The target was a Faecalibaculum protein containing a ribosomal protein L7Ae/L30e/S12e/Gadd45 domain. Its binding site was a largely helical surface, with a hydrophobic patch bordered by charged and polar side chains.

Target sequence: MTDNRIISLLQLAMAAGKTVRGDGLIPAICRGKARLAVLSSETGNNTKKKILDKCRTYSVPVLELDAGEFDRISNRAMKALVVTDAGFAGRIDELRKDR

Starting minibinder, 94 residues: SSFAELVAGVRDEAGLEAVKEAFKRVIERLRRSGKPPSLLRDALIDSGDEFLLMAELYLLRAIDEGDPEADRDHRKILAFILRKHQQAEAILAQ

Co-folded model of the target and the binder:
Amino acid sequence: MTDNRIISLLQLAMAAGKTVRGDGLIPAICRGKARLAVLSSETGNNTKKKILDKCRTYSVPVLELDAGEFDRISNRAMKALVVTDAGFAGRIDELRKDR
Amino acid sequence: SSFAELVAGVRDEAGLEAVKEAFKRVIERLRRSGKPPSLLRDALIDSGDEFLLMAELYLLRAIDEGDPEADRDHRKILAFILRKHQQAEAILAQ
Repeated sequence: MTDNRIISLLQLAMAAGKTVRGDGLIPAICRGKARLAVLSSETGNNTKKKILDKCRTYSVPVLELDAGEFDRISNRAMKALVVTDAGFAGRIDELRKDR
Repeated sequence: SSFAELVAGVRDEAGLEAVKEAFKRVIERLRRSGKPPSLLRDALIDSGDEFLLMAELYLLRAIDEGDPEADRDHRKILAFILRKHQQAEAILAQ
């Protein structure tokens, strides 16, 4: 079960304008703007493979969430996002490593 | 007086401390309210310490470094905290 604090920080990052989703997501990874990629378990296989391949190429850490957990981040219909702020990404990384 | 006024008045750590104290009070009221714990968890209100930590970190960056982006980030984080406080009060009013 994902730590509620991680979900909370993702909500906050989104509210602070520190995430990218949709058509901008792959460009953000390729341009070095993505600090953490977050994928729902409901991400389609082709889309997931594309994102994971780019994250591997550009050394972007990946967090995979169950769809129920991912959907708590936002009311928007989305299955993936990237965090673009080092402060938020760093704190999330600290919390996931503490488990 | 209102939580919104406290948030709007934050300029330094002392002002932020007043916001922290008020936010913790509304969370304590929720915990004592008899509302189901799942309601607080689903609203992510009981993760408030992380919200307050980020608010402090970006306030300090804005003050110490004079970074305009950190200042904007700090204000956005406080706006989020205001919305969570409003959410908490709405749950208490149910």

The binder laid its third and fourth helices across the patch, which included target Leu9, Leu12 and Phe88. Each mutant was made from the best design so far, called the reference, and compared with it. All structures and outcomes came from prediction, and none from an assay.

## D46S

Against the target, the D46S mutant was predicted to perform on par with the reference. Binder Asp46, on helix 3, only grazed target Asn4, as did serine, suggesting that the charge mattered little. The starting design remained the reference.

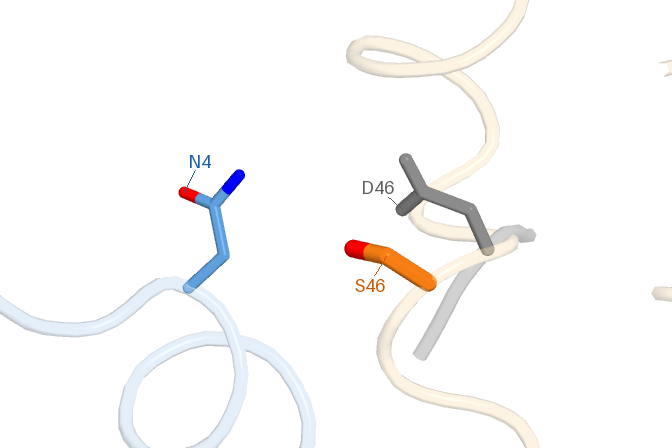
D46S beside target Asn4, with the old side chain gray, the new one orange and the target blue. The close-ups each come from a single predicted structure, whose polar contacts are dashed; the discussion ignores those that don't recur across predictions.

## D46A and E50R

The predicted change in binding for D46A with E50R was a large decrease, and no reliable complex emerged. Binder Glu50 had lain against target Leu9 and formed salt bridges with target Arg5 and Arg91. Another arginine there would probably be repelled, although the mutations were not tested separately.

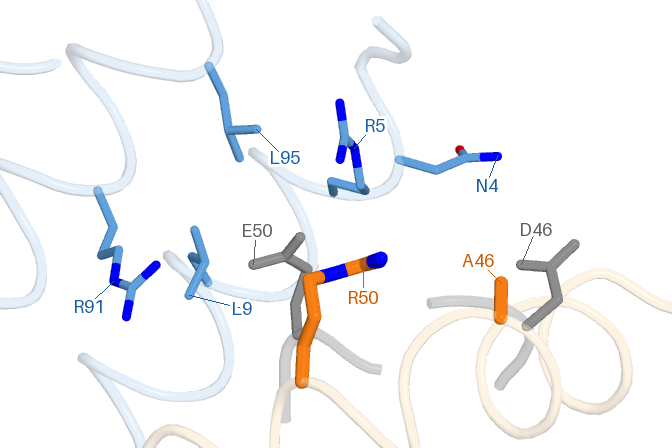
E50R and D46A with target Asn4, Arg5, Leu9, Arg91 and Leu95.

## M54I

In the modelling, M54I appeared to compromise binding severely. Binder Met54 had reached from helix 3 to target Leu9, Leu12, Phe88 and Arg91, whereas the mutant could not be placed with confidence. Isoleucine is also hydrophobic, but it branches near the backbone and may have lacked the reach.

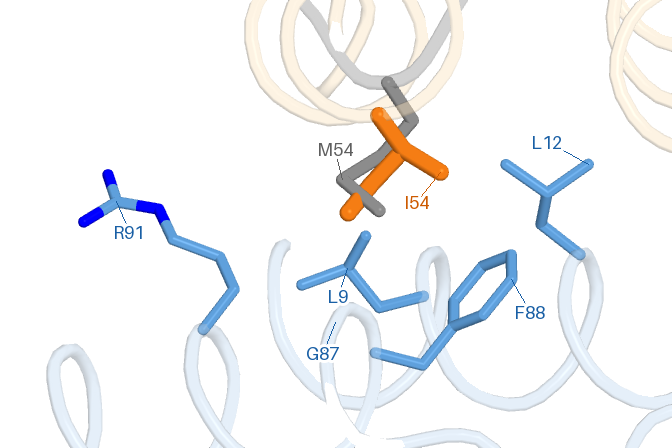
M54I among target Leu9, Leu12, Gly87, Phe88 and Arg91.

## F51N

The F51N mutant was predicted to perform far worse than the reference. The ring of binder Phe51 had rested on target Ser8, and with asparagine the docking became uncertain. A small polar amide probably could not replace that broad packing surface.

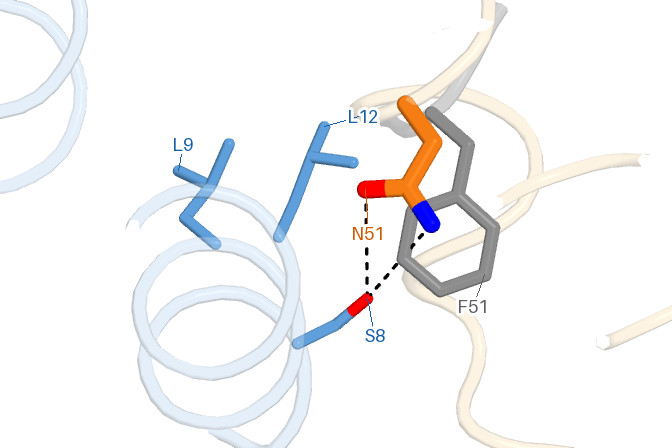
F51N with target Ser8, Leu9 and Leu12.

## D42A

For D42A, the computed change in binding was a decrease. Binder Asp42 had brushed target Arg72, while alanine made no lasting contact. The carboxylate may have offered a useful attraction even without a salt bridge.

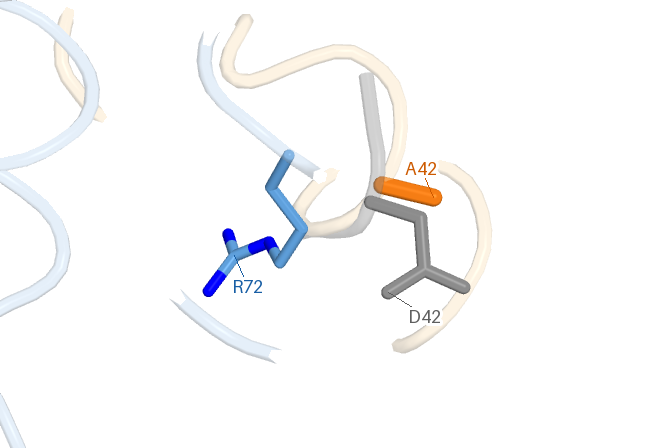
D42A near target Arg72.

## L44Q and M54F

Together, L44Q and M54F appeared to weaken predicted binding greatly. Binder Leu44 had covered target Ile7, Ser8 and Gln11, and binder Met54 the hydrophobic patch. One position became polar and the other aromatic, and the loss of a credible complex could not be assigned to either alone.

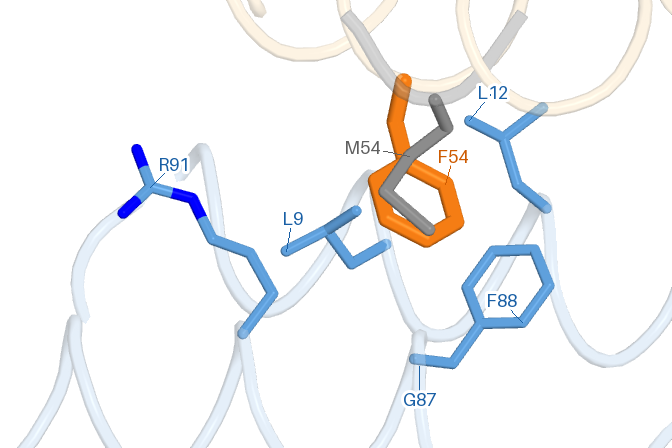
M54F with target Leu9, Leu12, Gly87, Phe88 and Arg91.

## F80D

Against the target, the F80D mutant was modelled as far worse than the reference. Binder Phe80, on helix 4, had lain over target Gln11, Leu12 and Ala15. Aspartate gave no dependable arrangement, plausibly because it removed the ring and brought charge to a mostly nonpolar surface.

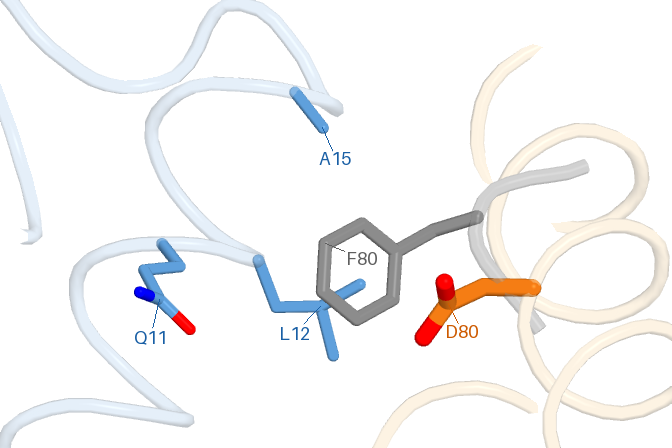
F80D opposite target Gln11, Leu12 and Ala15.

## E69P

The predicted effect of E69P was a large decrease in binding, with the binder's position unresolved. Binder Glu69 had formed a salt bridge with target Lys18. Proline removed that charge and, lacking a backbone amide hydrogen, may also have disturbed helix 4.

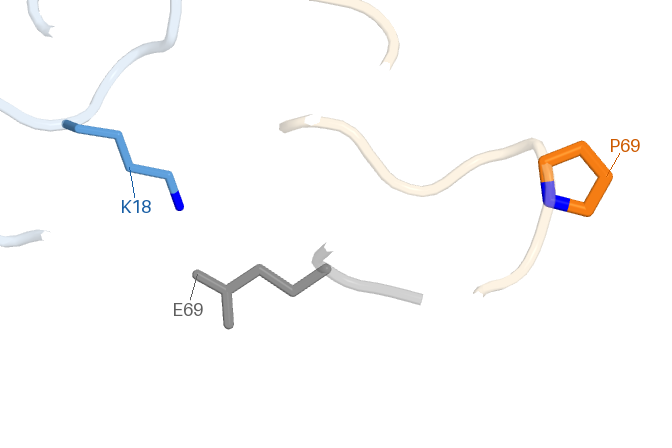
E69P near target Lys18, with the mutant laid onto the earlier design's pose.

## F80I

In the calculations, F80I appeared to impair binding severely. No trustworthy interface replaced the ring's contacts with target Gln11, Leu12 and Ala15. Since isoleucine and aspartate both fared badly, binder position 80 seemed to need size or flatness as well as hydrophobicity.

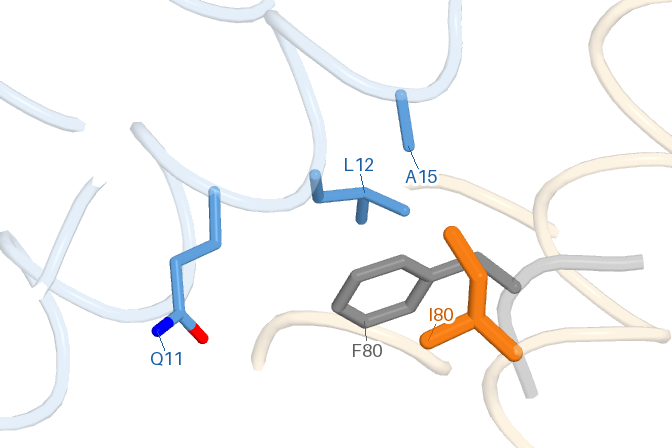
F80I opposite target Gln11, Leu12 and Ala15.

## L44E

The L44E mutant was predicted to fall far below the reference. Glutamate put a charge where binder Leu44 had met target Ile7, Ser8 and Gln11, and the complex became uncertain. Partly burying a carboxylate may have been too costly.

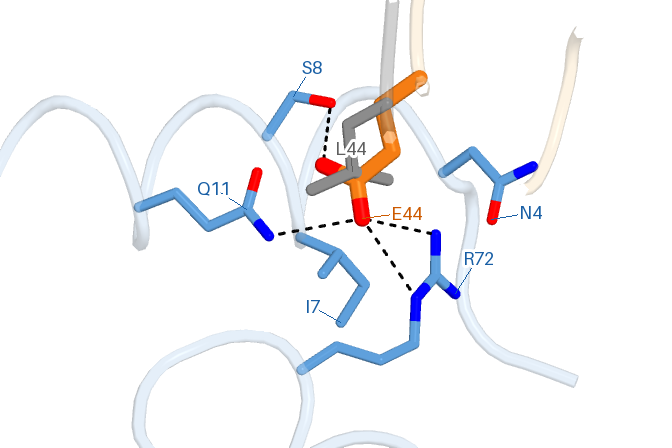
L44E with target Asn4, Ile7, Ser8, Gln11 and Arg72.

## M54I and K84Y

The computed change for M54I with K84Y was a large decrease in binding, without a settled pose. Binder Lys84 had hydrogen-bonded to target Gln11. Because M54I alone was already very damaging at the hydrophobic patch, the tyrosine's effect remained unknown.

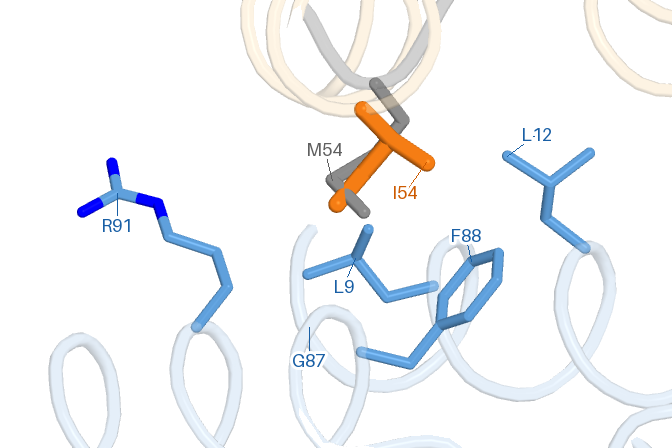
M54I with target Leu9, Leu12, Gly87, Phe88 and Arg91.

## L44N and I77Y

L44N with I77Y appeared to compromise modelled binding severely, leaving no reliable complex. Asparagine made binder position 44 polar, while tyrosine added bulk where binder Ile77 had touched target Leu12 and Phe88. Either mutation could have been responsible.

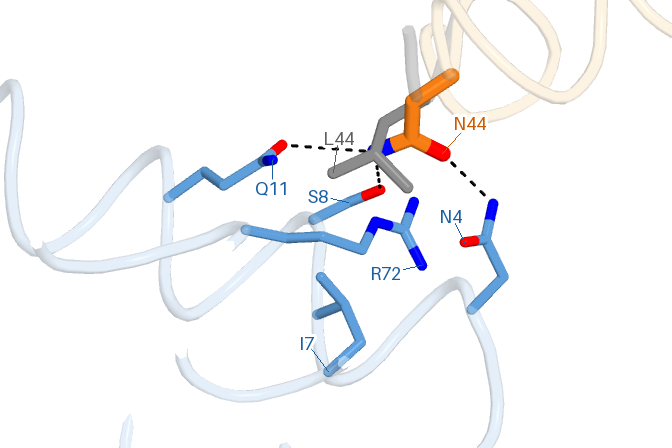
L44N with target Asn4, Ile7, Ser8, Gln11 and Arg72.

## I77M

Against the target, the I77M mutant was predicted to perform far worse than the reference. Methionine kept the contacts with target Leu12 and Phe88 and added target Ala16. However, binder Glu50 lost its salt bridge to target Arg5, and binder Met54 its contact with target Arg91. The longer chain may have unsettled the fit, though these changes did not fully explain so large a loss.

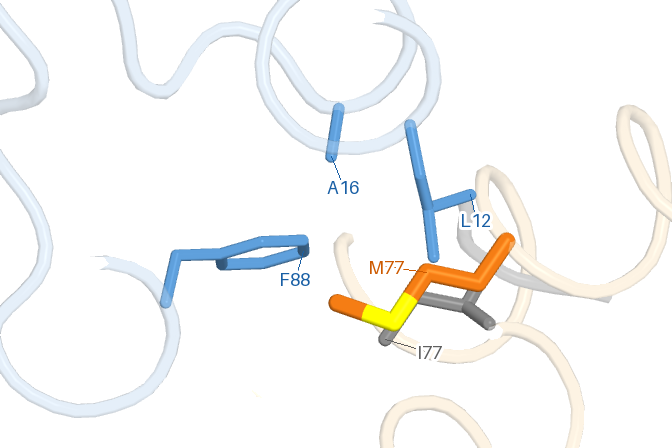
I77M with target Leu12, Ala16 and Phe88.

## D73N and F80Q

For D73N with F80Q, predicted binding decreased sharply and the docking was unresolved. Binder Asp73 had formed a salt bridge with target Lys18 while lying near the like charge of target Asp85. The earlier mutants at binder position 80 made loss of the ring the likelier cause, but D73N was not isolated.

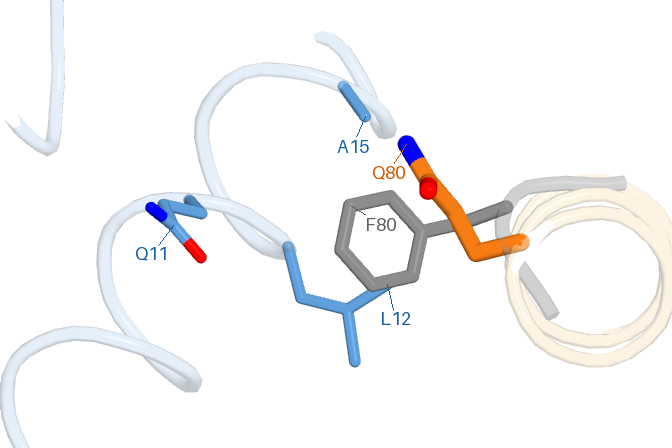
F80Q opposite target Gln11, Leu12 and Ala15.

## H85R

In the modelling, H85R appeared to damage binding greatly. Binder His85, on helix 4, had no stable contact with the target, yet the mutant could not be placed reliably. The contacts did not explain this result.

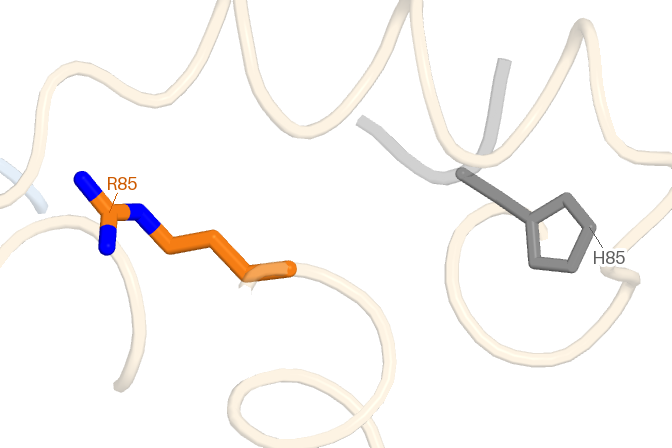
H85R laid onto the earlier design's pose, with no target residue close enough to draw.

## D64N

The D64N mutant was predicted to perform better than the reference. Neither aspartate nor asparagine at this helix 3 position held a target contact, and binder Met54 lost its contact with target Arg91. The interface offered no clear reason why removing this charge helped. The mutant became the reference.

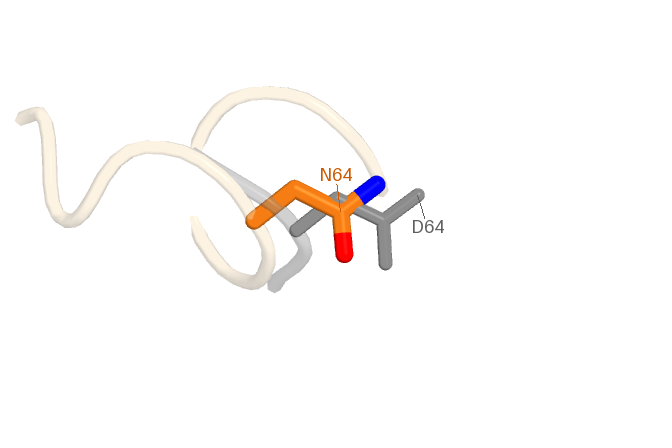
D64N, with no target residue close enough to draw.

## M54F and D73T

The computed change in binding for M54F with D73T was an increase. Binder Phe54 kept methionine's contacts with target Leu9, Leu12, Gly87 and Phe88 and also reached target Arg91. Meanwhile, binder Leu53 lost contact with target Arg91, and binder Tyr58 and Ile77 with target Phe88, as though the ring had taken over some of their packing.

At binder position 73, threonine exchanged the salt bridge to target Lys18 for a hydrogen bond, probably relieving repulsion from target Asp85. Neither mutation could be credited alone, but the result pointed to L44Q as the likely liability in the earlier pairing with M54F. Both M54F and D73T joined D64N in the reference.

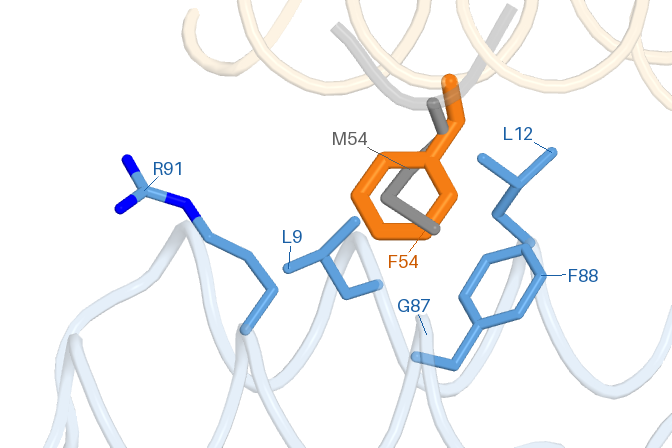
M54F among target Leu9, Leu12, Gly87, Phe88 and Arg91.

## R41I and E69D

R41I with E69D appeared to compromise predicted binding severely. Binder position 41 lost its backbone hydrogen bond to target Arg72. Binder Asp69, one methylene shorter than glutamate, scarcely reached target Lys18 and formed no salt bridge. The binder shifted, parting its Leu44 from target Ile7 and Gln11 and its Phe54 from target Leu12. The two effects could not be separated, and neither mutation was kept.

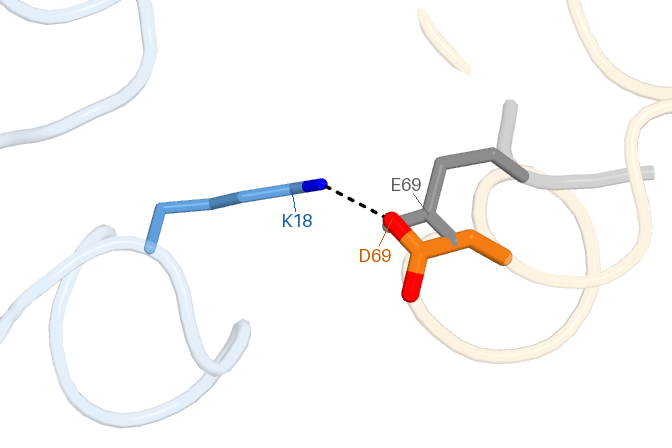
E69D near target Lys18.

## A43S

Against the target, the A43S mutant was predicted to outperform the reference. Binder Ala43, on helix 3, had made no lasting contact, whereas serine hydrogen-bonded to target Arg72. Binder Leu39 also settled against that arginine, and binder Asp46 against target Asn4. These gains apparently outweighed the loss of binder Arg41's backbone bond to target Arg72 and of binder Leu44's contacts with target Ile7 and Ser8. A43S was retained.

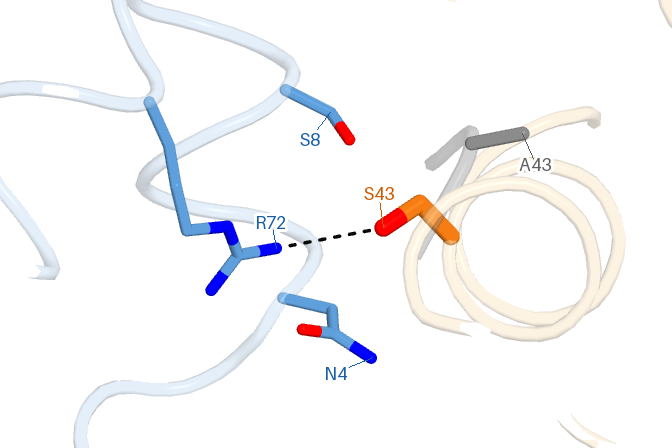
A43S with target Asn4, Ser8 and Arg72, the old binder laid onto the new pose.

## The resulting design

The best design combined A43S, M54F, D64N and D73T. Its predicted binding was far better than that of the start, and its interface was modelled with confidence.

Final sequence: SSFAELVAGVRDEAGLEAVKEAFKRVIERLRRSGKPPSLLRDSLIDSGDEFLLFAELYLLRAINEGDPEADRTHRKILAFILRKHQQAEAILAQ

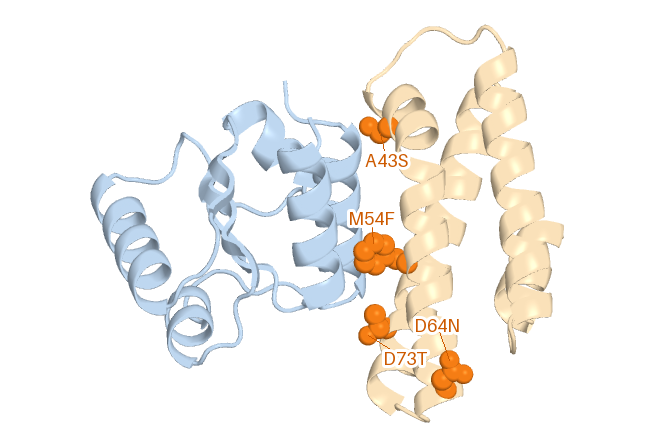
The final complex, with the target pale blue, the binder pale orange and side chains that differ from the start as orange spheres.

The predictions favored a hydrophobic centre of particular shape. Binder Phe54 covered target Leu9, Leu12 and Phe88, binder Phe80 lay over target Gln11, Leu12 and Ala15, binder Ile77 met target Leu12, and binder Phe51 rested on target Ser8. Methionine also served at binder position 54, but isoleucine at 54 or 80, methionine at 77, asparagine at 51 and aspartate at 80 were strongly disfavored.

Around that centre, they favored complementary polar groups. Binder Glu50 and Glu69 paired with target Arg91 and Lys18, while binder Ser43, Asp46, Ser47, Tyr58 and Thr73 hydrogen-bonded to target Arg72, Asn4, Ser8, Asp85 and Lys18, respectively. Proline at binder position 69 was best avoided. So, on the weaker evidence of double mutants, were a positive charge at 50 and a shorter acid at 69.

The predictions also favored keeping binder Asp42, Leu44, Asn64 and His85, although none was among the final interface contacts. Against this target, a lack of direct contact did not make a position free to change.